The starting design is a 74-residue minibinder that sits against a bacterial GIY-YIG catalytic domain protein, pairing its second strand with a target strand and laying two helices alongside. All structures and outcomes here come from computation, not from experiment.

Target sequence: MTTFGKSIRIYLRDGIITEIKVGEIVNQTIQSIACSRNRVSELANYSESQRPGVYFLFGLDEKPKAYIGEAENVYDRIQQHIKGKDFWNEVIFFVSKDENLTKAHVKYLESRLIEMAFSTKRYTIKNKTRPPLPTLPAADRDAIEEFLTYIKLLIGVLGHNF

Starting binder: NNERNEEEKEEFEEQIKEALSDPDFLEQLREQTGGDRLTIDVSVEMDDDGGFTVTIHIYPEDEDEEELEEKLEQ

The binder's strand forms backbone hydrogen bonds along target Lys6 to Arg13. Binder Phe12 nestles among target Ile10, Leu12, Ile17 and Lys21, binder Phe25 covers target Leu153, Gly156 and Val157, and binder Asp22 and Asp24 form salt bridges with target Arg122. Each candidate edits the template, the best binder so far, and is compared with it. Edits carry forward only where stated.

Problem: What does glycine 51 to histidine do in the second strand?

Solution: It ranks lower. Histidine touches target Gly15, but the backbone hydrogen bond to target Arg13 disappears, as do first-helix contacts with target Ile17. Glycine's flexibility may help here.

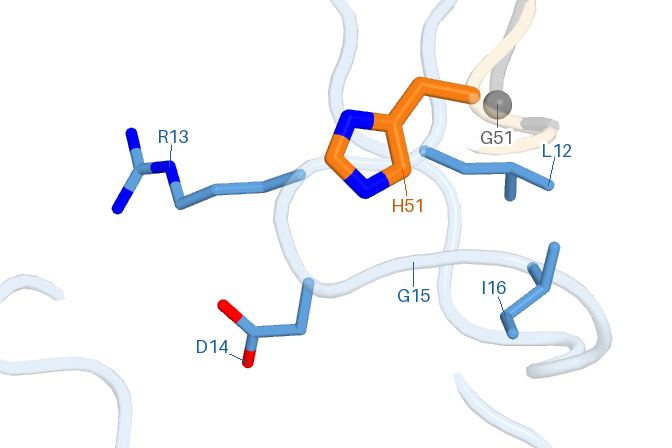
Glycine 51 to histidine, old in gray and new in orange, with target Leu12 through Ile16 in blue. These views use one predicted model apiece and draw its polar contacts as dashes; only those that persist from model to model count as bonds in the text.

Problem: How does leucine 29 to phenylalanine fare in the second helix?

Solution: The calculation disfavors it. The ring retains target Leu153 and also reaches target Lys6, so the contacts leave the decline unexplained.

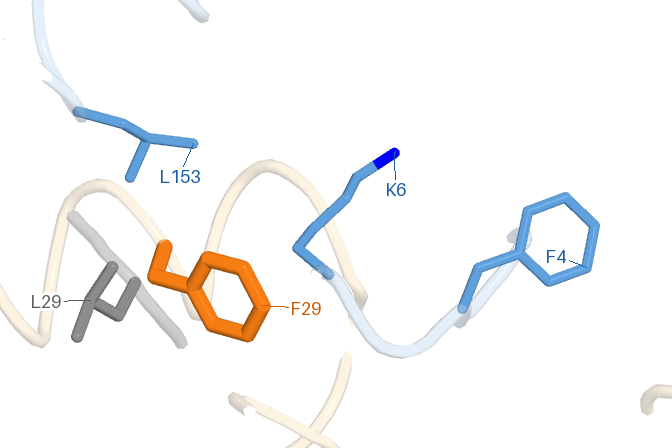
Leucine 29 to phenylalanine, with target Phe4, Lys6 and Leu153.

Problem: What about alanine 19 to aspartate in the first helix, with phenylalanine 52 to glutamate in the second strand?

Solution: The pair is predicted to be deleterious. Asp19 withdraws from target Gly156 and Val157, while Glu52 keeps target Leu12 but loses Gly15. Either charge may suit these nonpolar surroundings poorly.

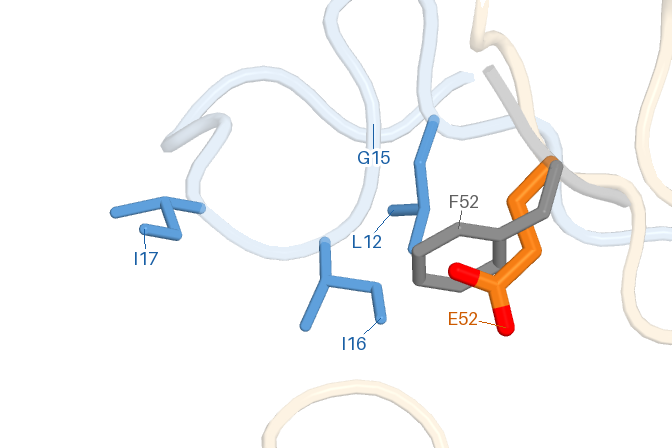
Phenylalanine 52 to glutamate, with target Leu12, Gly15 and Ile17.

Problem: And phenylalanine 52 to leucine alone?

Solution: This candidate ranks about level. Leucine preserves the backbone bond to target Leu12 and the contact with Gly15, suggesting that the ring is dispensable.

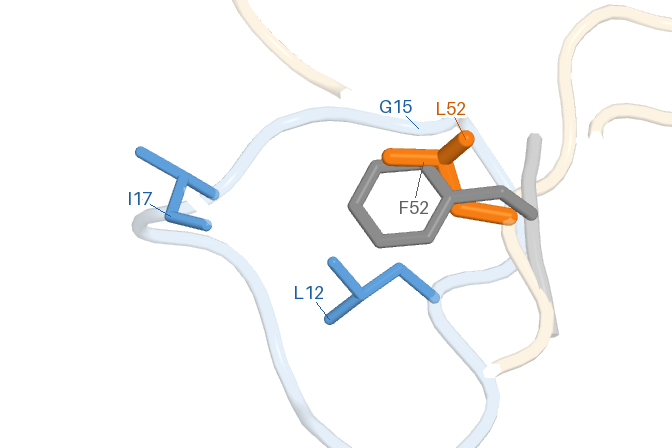
Phenylalanine 52 to leucine, with target Leu12, Gly15 and Ile17.

Problem: What follows from glutamine 28 to isoleucine in the second helix?

Solution: The edit is predicted to be neutral. Isoleucine stays against target Lys152 and adds a nonpolar contact with Leu153, without evident benefit.

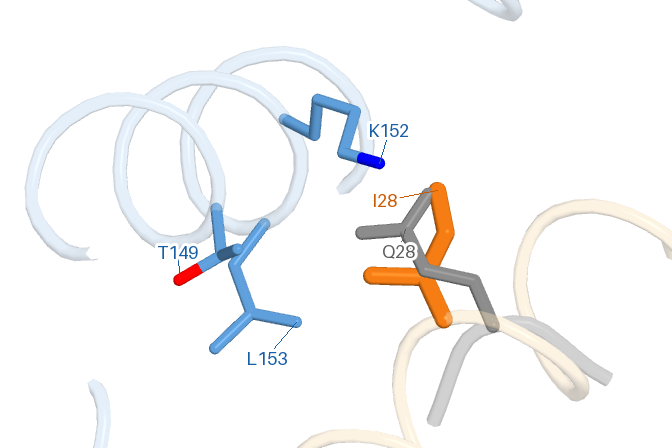
Glutamine 28 to isoleucine, with target Thr149, Lys152 and Leu153.

Problem: What if alanine 19 to glutamate accompanies two second-strand edits, tyrosine 59 to valine and proline 60 to glutamine?

Solution: Binding is less likely, by the model. Val59 reaches target Thr3, but binder Phe25 leaves target Val157 and binder Gln28 leaves target Lys152. No single edit can be blamed.

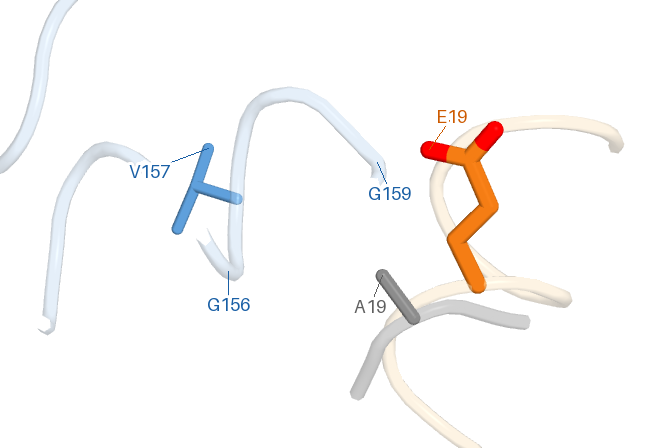
Alanine 19 to glutamate, with target Gly156, Val157 and Gly159.

Problem: Does phenylalanine 12 to leucine in the first helix matter?

Solution: The ranking hardly moves. Leucine retains only target Ile10, though new contacts elsewhere, including a hydrogen bond from binder Asn5 to target Gly15, may compensate.

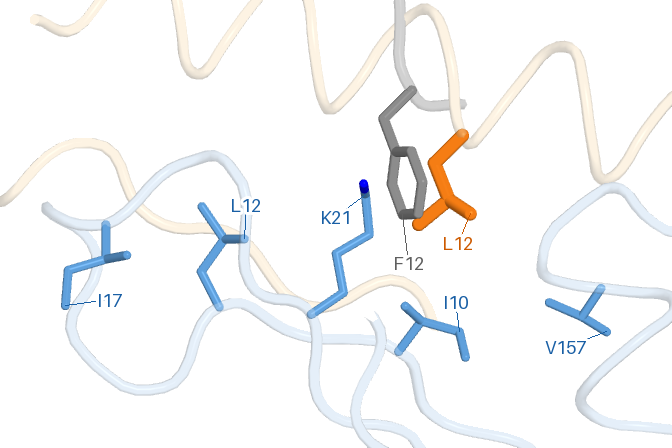
Phenylalanine 12 to leucine, with target Ile10, Leu12, Ile17 and Lys21.

Problem: How do phenylalanine 25 to serine and leucine 29 to glutamate in the second helix combine with histidine 57 to alanine in the second strand?

Solution: The candidate is inferior by the score. Ser25 loses hold of the target helix, Glu29 only grazes target Leu153, and Ala57 gives up the hydrogen bond to target Ser7. Lost hydrophobic cover plausibly contributes.

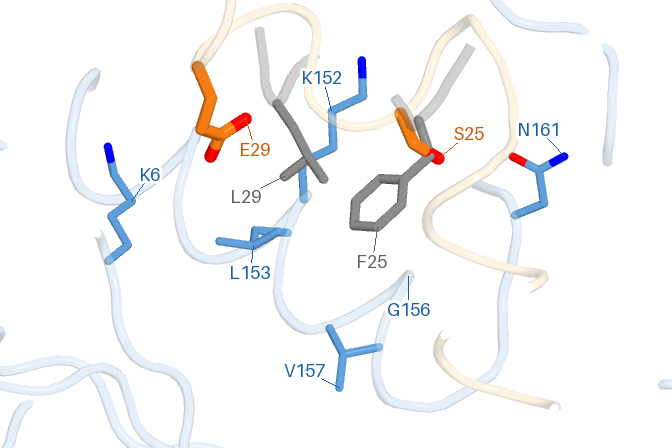
Phenylalanine 25 to serine and leucine 29 to glutamate, with target Leu153, Gly156 and Val157.

Problem: What comes of glycine 50 to lysine with histidine 57 to tryptophan, both in the second strand?

Solution: Together they rank lower. Lysine finds no firm partner, and tryptophan leans on target Ser7 without histidine's hydrogen bond. First-helix contacts with target Ile17 also fall away, which may contribute.

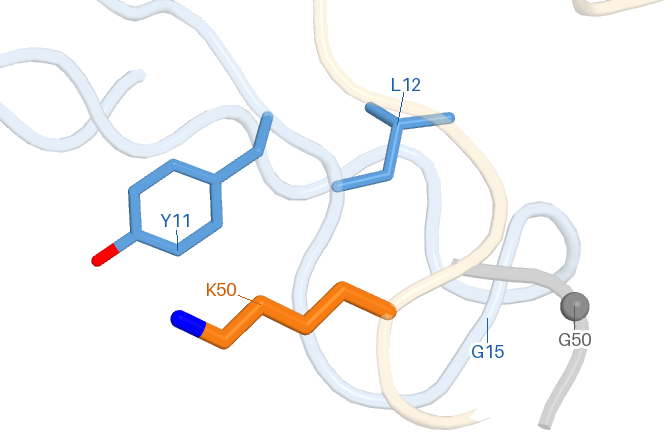
Glycine 50 to lysine, the old binder overlaid on the new pose, with target Tyr11, Leu12 and Gly15.

Problem: What about phenylalanine 25 to valine, with aspartate 47 to threonine in the first strand?

Solution: This pair is disfavored by the calculation. The shorter Val25 reaches only target Gly156, and Thr47 lacks the hydrogen bond to target Tyr11. Either loss could be responsible.

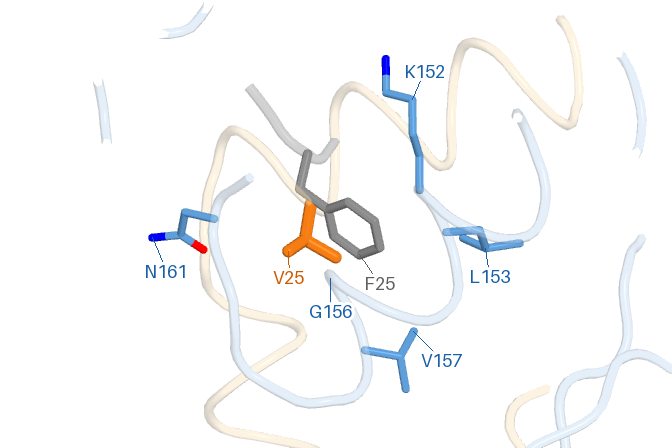
Phenylalanine 25 to valine, with target Leu153, Gly156 and Val157.

Problem: How does phenylalanine 52 to tyrosine compare?

Solution: It is predicted to be deleterious. Like glutamate, tyrosine holds target Leu12 but loses Gly15. Since leucine is tolerated, the site seems to prefer wholly nonpolar side chains.

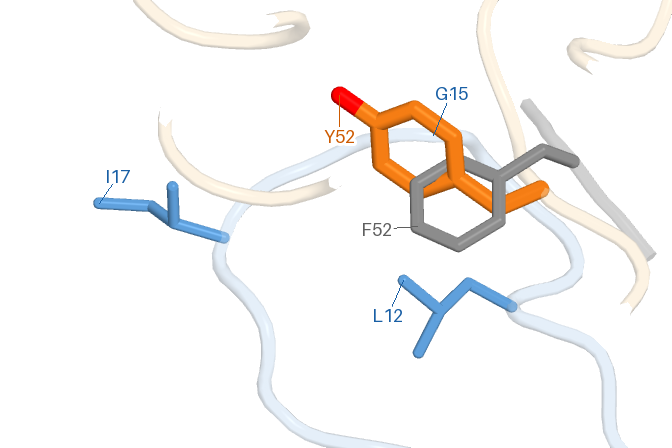
Phenylalanine 52 to tyrosine, with target Leu12, Gly15 and Ile17.

Problem: What does valine 54 to alanine do in the second strand?

Solution: It ranks higher and becomes the template. The backbone bond to target Ile10 persists, while binder Ile56 shifts its side-chain contact from target Val157 to Ile8. A smaller residue may let the strands settle together, though the contacts do not establish this.

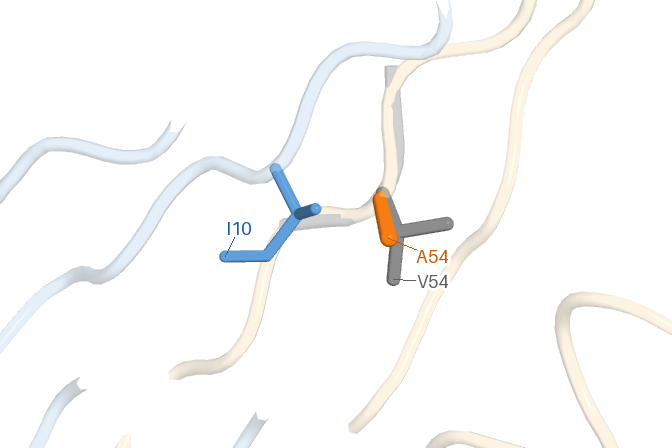
Valine 54 to alanine, with target Ile10.

Problem: What if that strand takes alanine 54 to phenylalanine, isoleucine 56 to methionine and isoleucine 58 to serine?

Solution: The result is far inferior by the score. Their backbone bonds survive, Phe54 gains target Leu12 and Met56 gains target Val157. Crowding or a weakened binder core is possible, but the contacts offer no clear explanation.

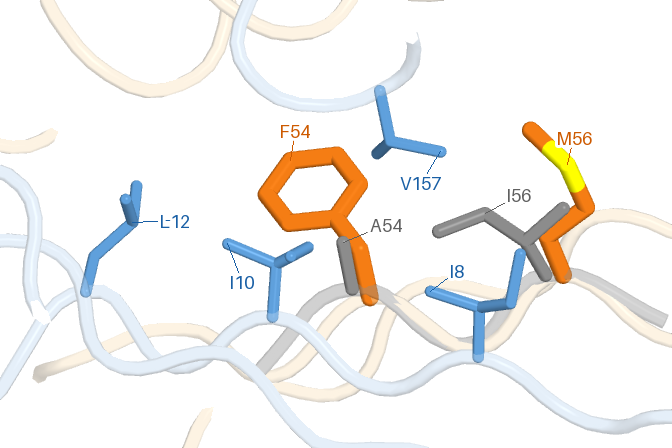
Isoleucine 56 to methionine and alanine 54 to phenylalanine, with target Ile8, Ile10, Leu12 and Val157.

Problem: And isoleucine 56 to arginine alone?

Solution: By the model, it is far less likely to bind, and the binder cannot be placed reliably. Isoleucine rests against target Ile8 in a hydrophobic patch that probably cannot accommodate a long, charged side chain.

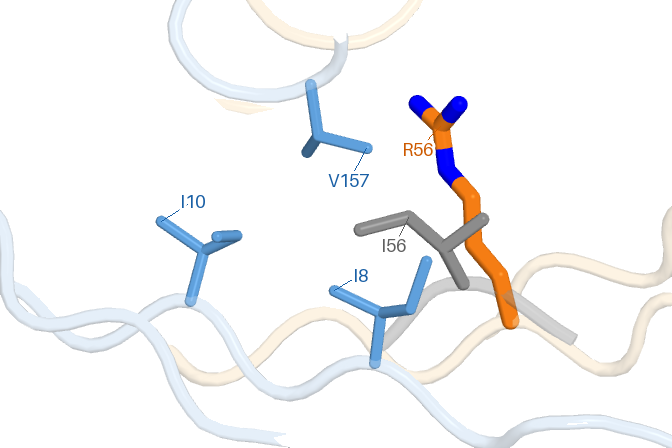
Isoleucine 56 to arginine, with target Ile8, Ile10 and Val157.

Problem: How does isoleucine 56 to tyrosine fare with glutamine 32 to glutamate in the second helix and leucine 68 to isoleucine in the third?

Solution: The calculation strongly disfavors them. The binder's placement becomes uncertain, leaving the former contacts with target Ile8 and Thr149 in doubt. Given the arginine result, bulky Tyr56 is a suspect, though it is not tested alone.

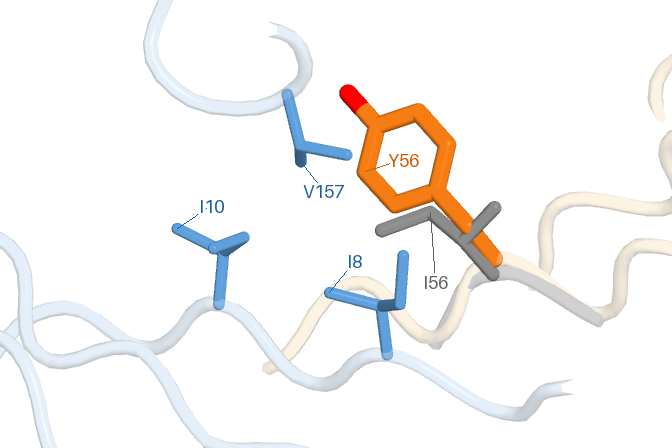
Isoleucine 56 to tyrosine, with target Ile8, Ile10 and Val157.

Problem: What follows from glutamate 8 to arginine in the first helix and threonine 33 to phenylalanine in the second?

Solution: The pair is predicted to be beneficial, and both enter the template. Where threonine only brushes target Thr3, the ring lies against target Gly5 and Lys6. Binder Arg8 remains peripheral, so the added packing is a plausible cause, but neither edit is isolated.

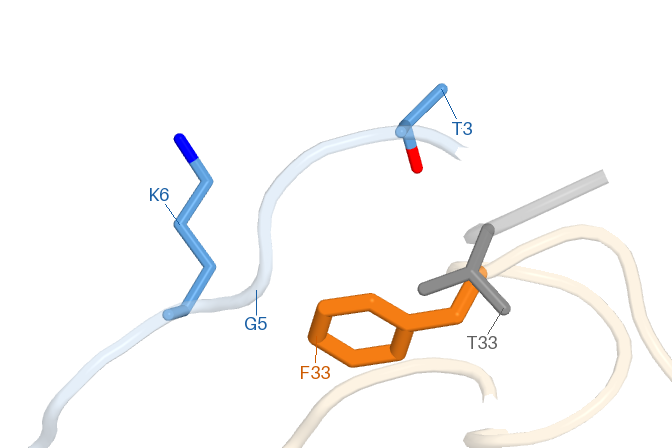
Threonine 33 to phenylalanine, with target Thr3, Gly5 and Lys6.

Problem: What comes of combining alanine 19 to asparagine, glutamine 28 to leucine and phenylalanine 52 to leucine?

Solution: This candidate is superior by the score and becomes the template. Asn19 adds a hydrogen bond to the backbone of target Val157 and contact with Gly159. Leu28 stays against target Lys152 without glutamine's hydrogen bond, and Leu52 touches target Gly15 as well as Leu12. A neutral amide may suit the exposed backbone at the target helix's end, although the gain belongs to the combination.

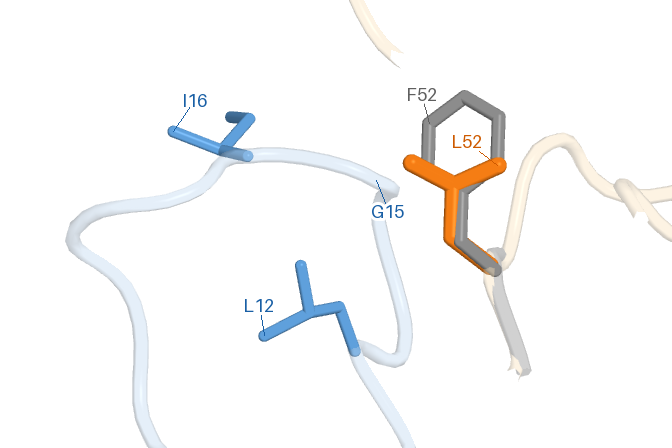
Phenylalanine 52 to leucine, with target Leu12, Gly15 and Ile16.

Problem: Does glutamine 32 to leucine matter?

Solution: It ranks about the same, so the template stands. Leucine trades a hydrogen bond to the backbone of target Thr149, and contact with Leu153, for packing against Thr149, apparently an even exchange.

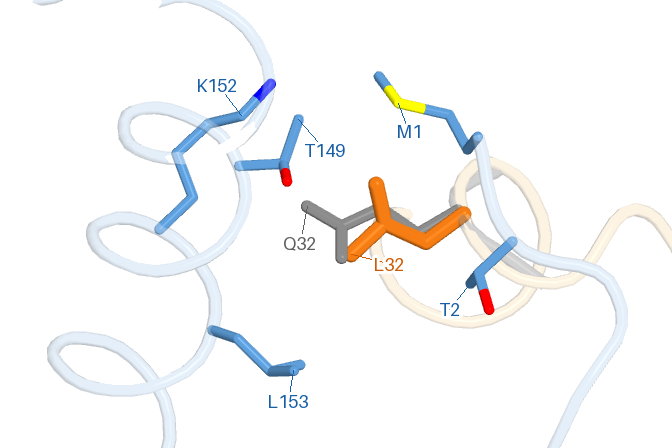
Glutamine 32 to leucine, with target Thr149, Lys152 and Leu153.

The best design overall carries Arg8, Asn19, Leu28, Phe33, Leu52 and Ala54. It ranks far higher than the start, and its interface is predicted with confidence.

Final binder: NNERNEERKEEFEEQIKENLSDPDFLELLREQFGGDRLTIDVSVEMDDDGGLTATIHIYPEDEDEEELEEKLEQ

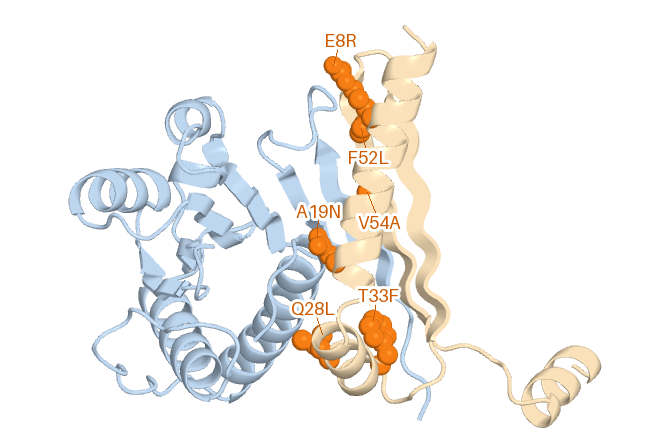
The final complex, target in pale blue and binder in pale orange, with side chains that differ from the start as orange spheres.

The predictions favor a binder whose strand positions 52, 54, 56 and 58 pair through the backbone with target Leu12, Ile10, Ile8 and Lys6. Along that binder strand they prefer glycine at 51, leucine or phenylalanine at 52, a small alanine at 54 and isoleucine at 56. The favored designs also keep binder Phe25 over the target helix, Asp22 and Asp24 beside target Arg122, and His57 bonded to target Ser7. An aromatic ring at binder position 33 and a neutral amide at 19 are supported within combinations, while 12, 28 and 32 tolerate aliphatic replacements.

The calculations argue against polar groups at binder position 52, phenylalanine at 29, and combinations that shrink 25 or put an acid at 19. Above all, they warn against charge or added bulk in the middle of the pairing strand.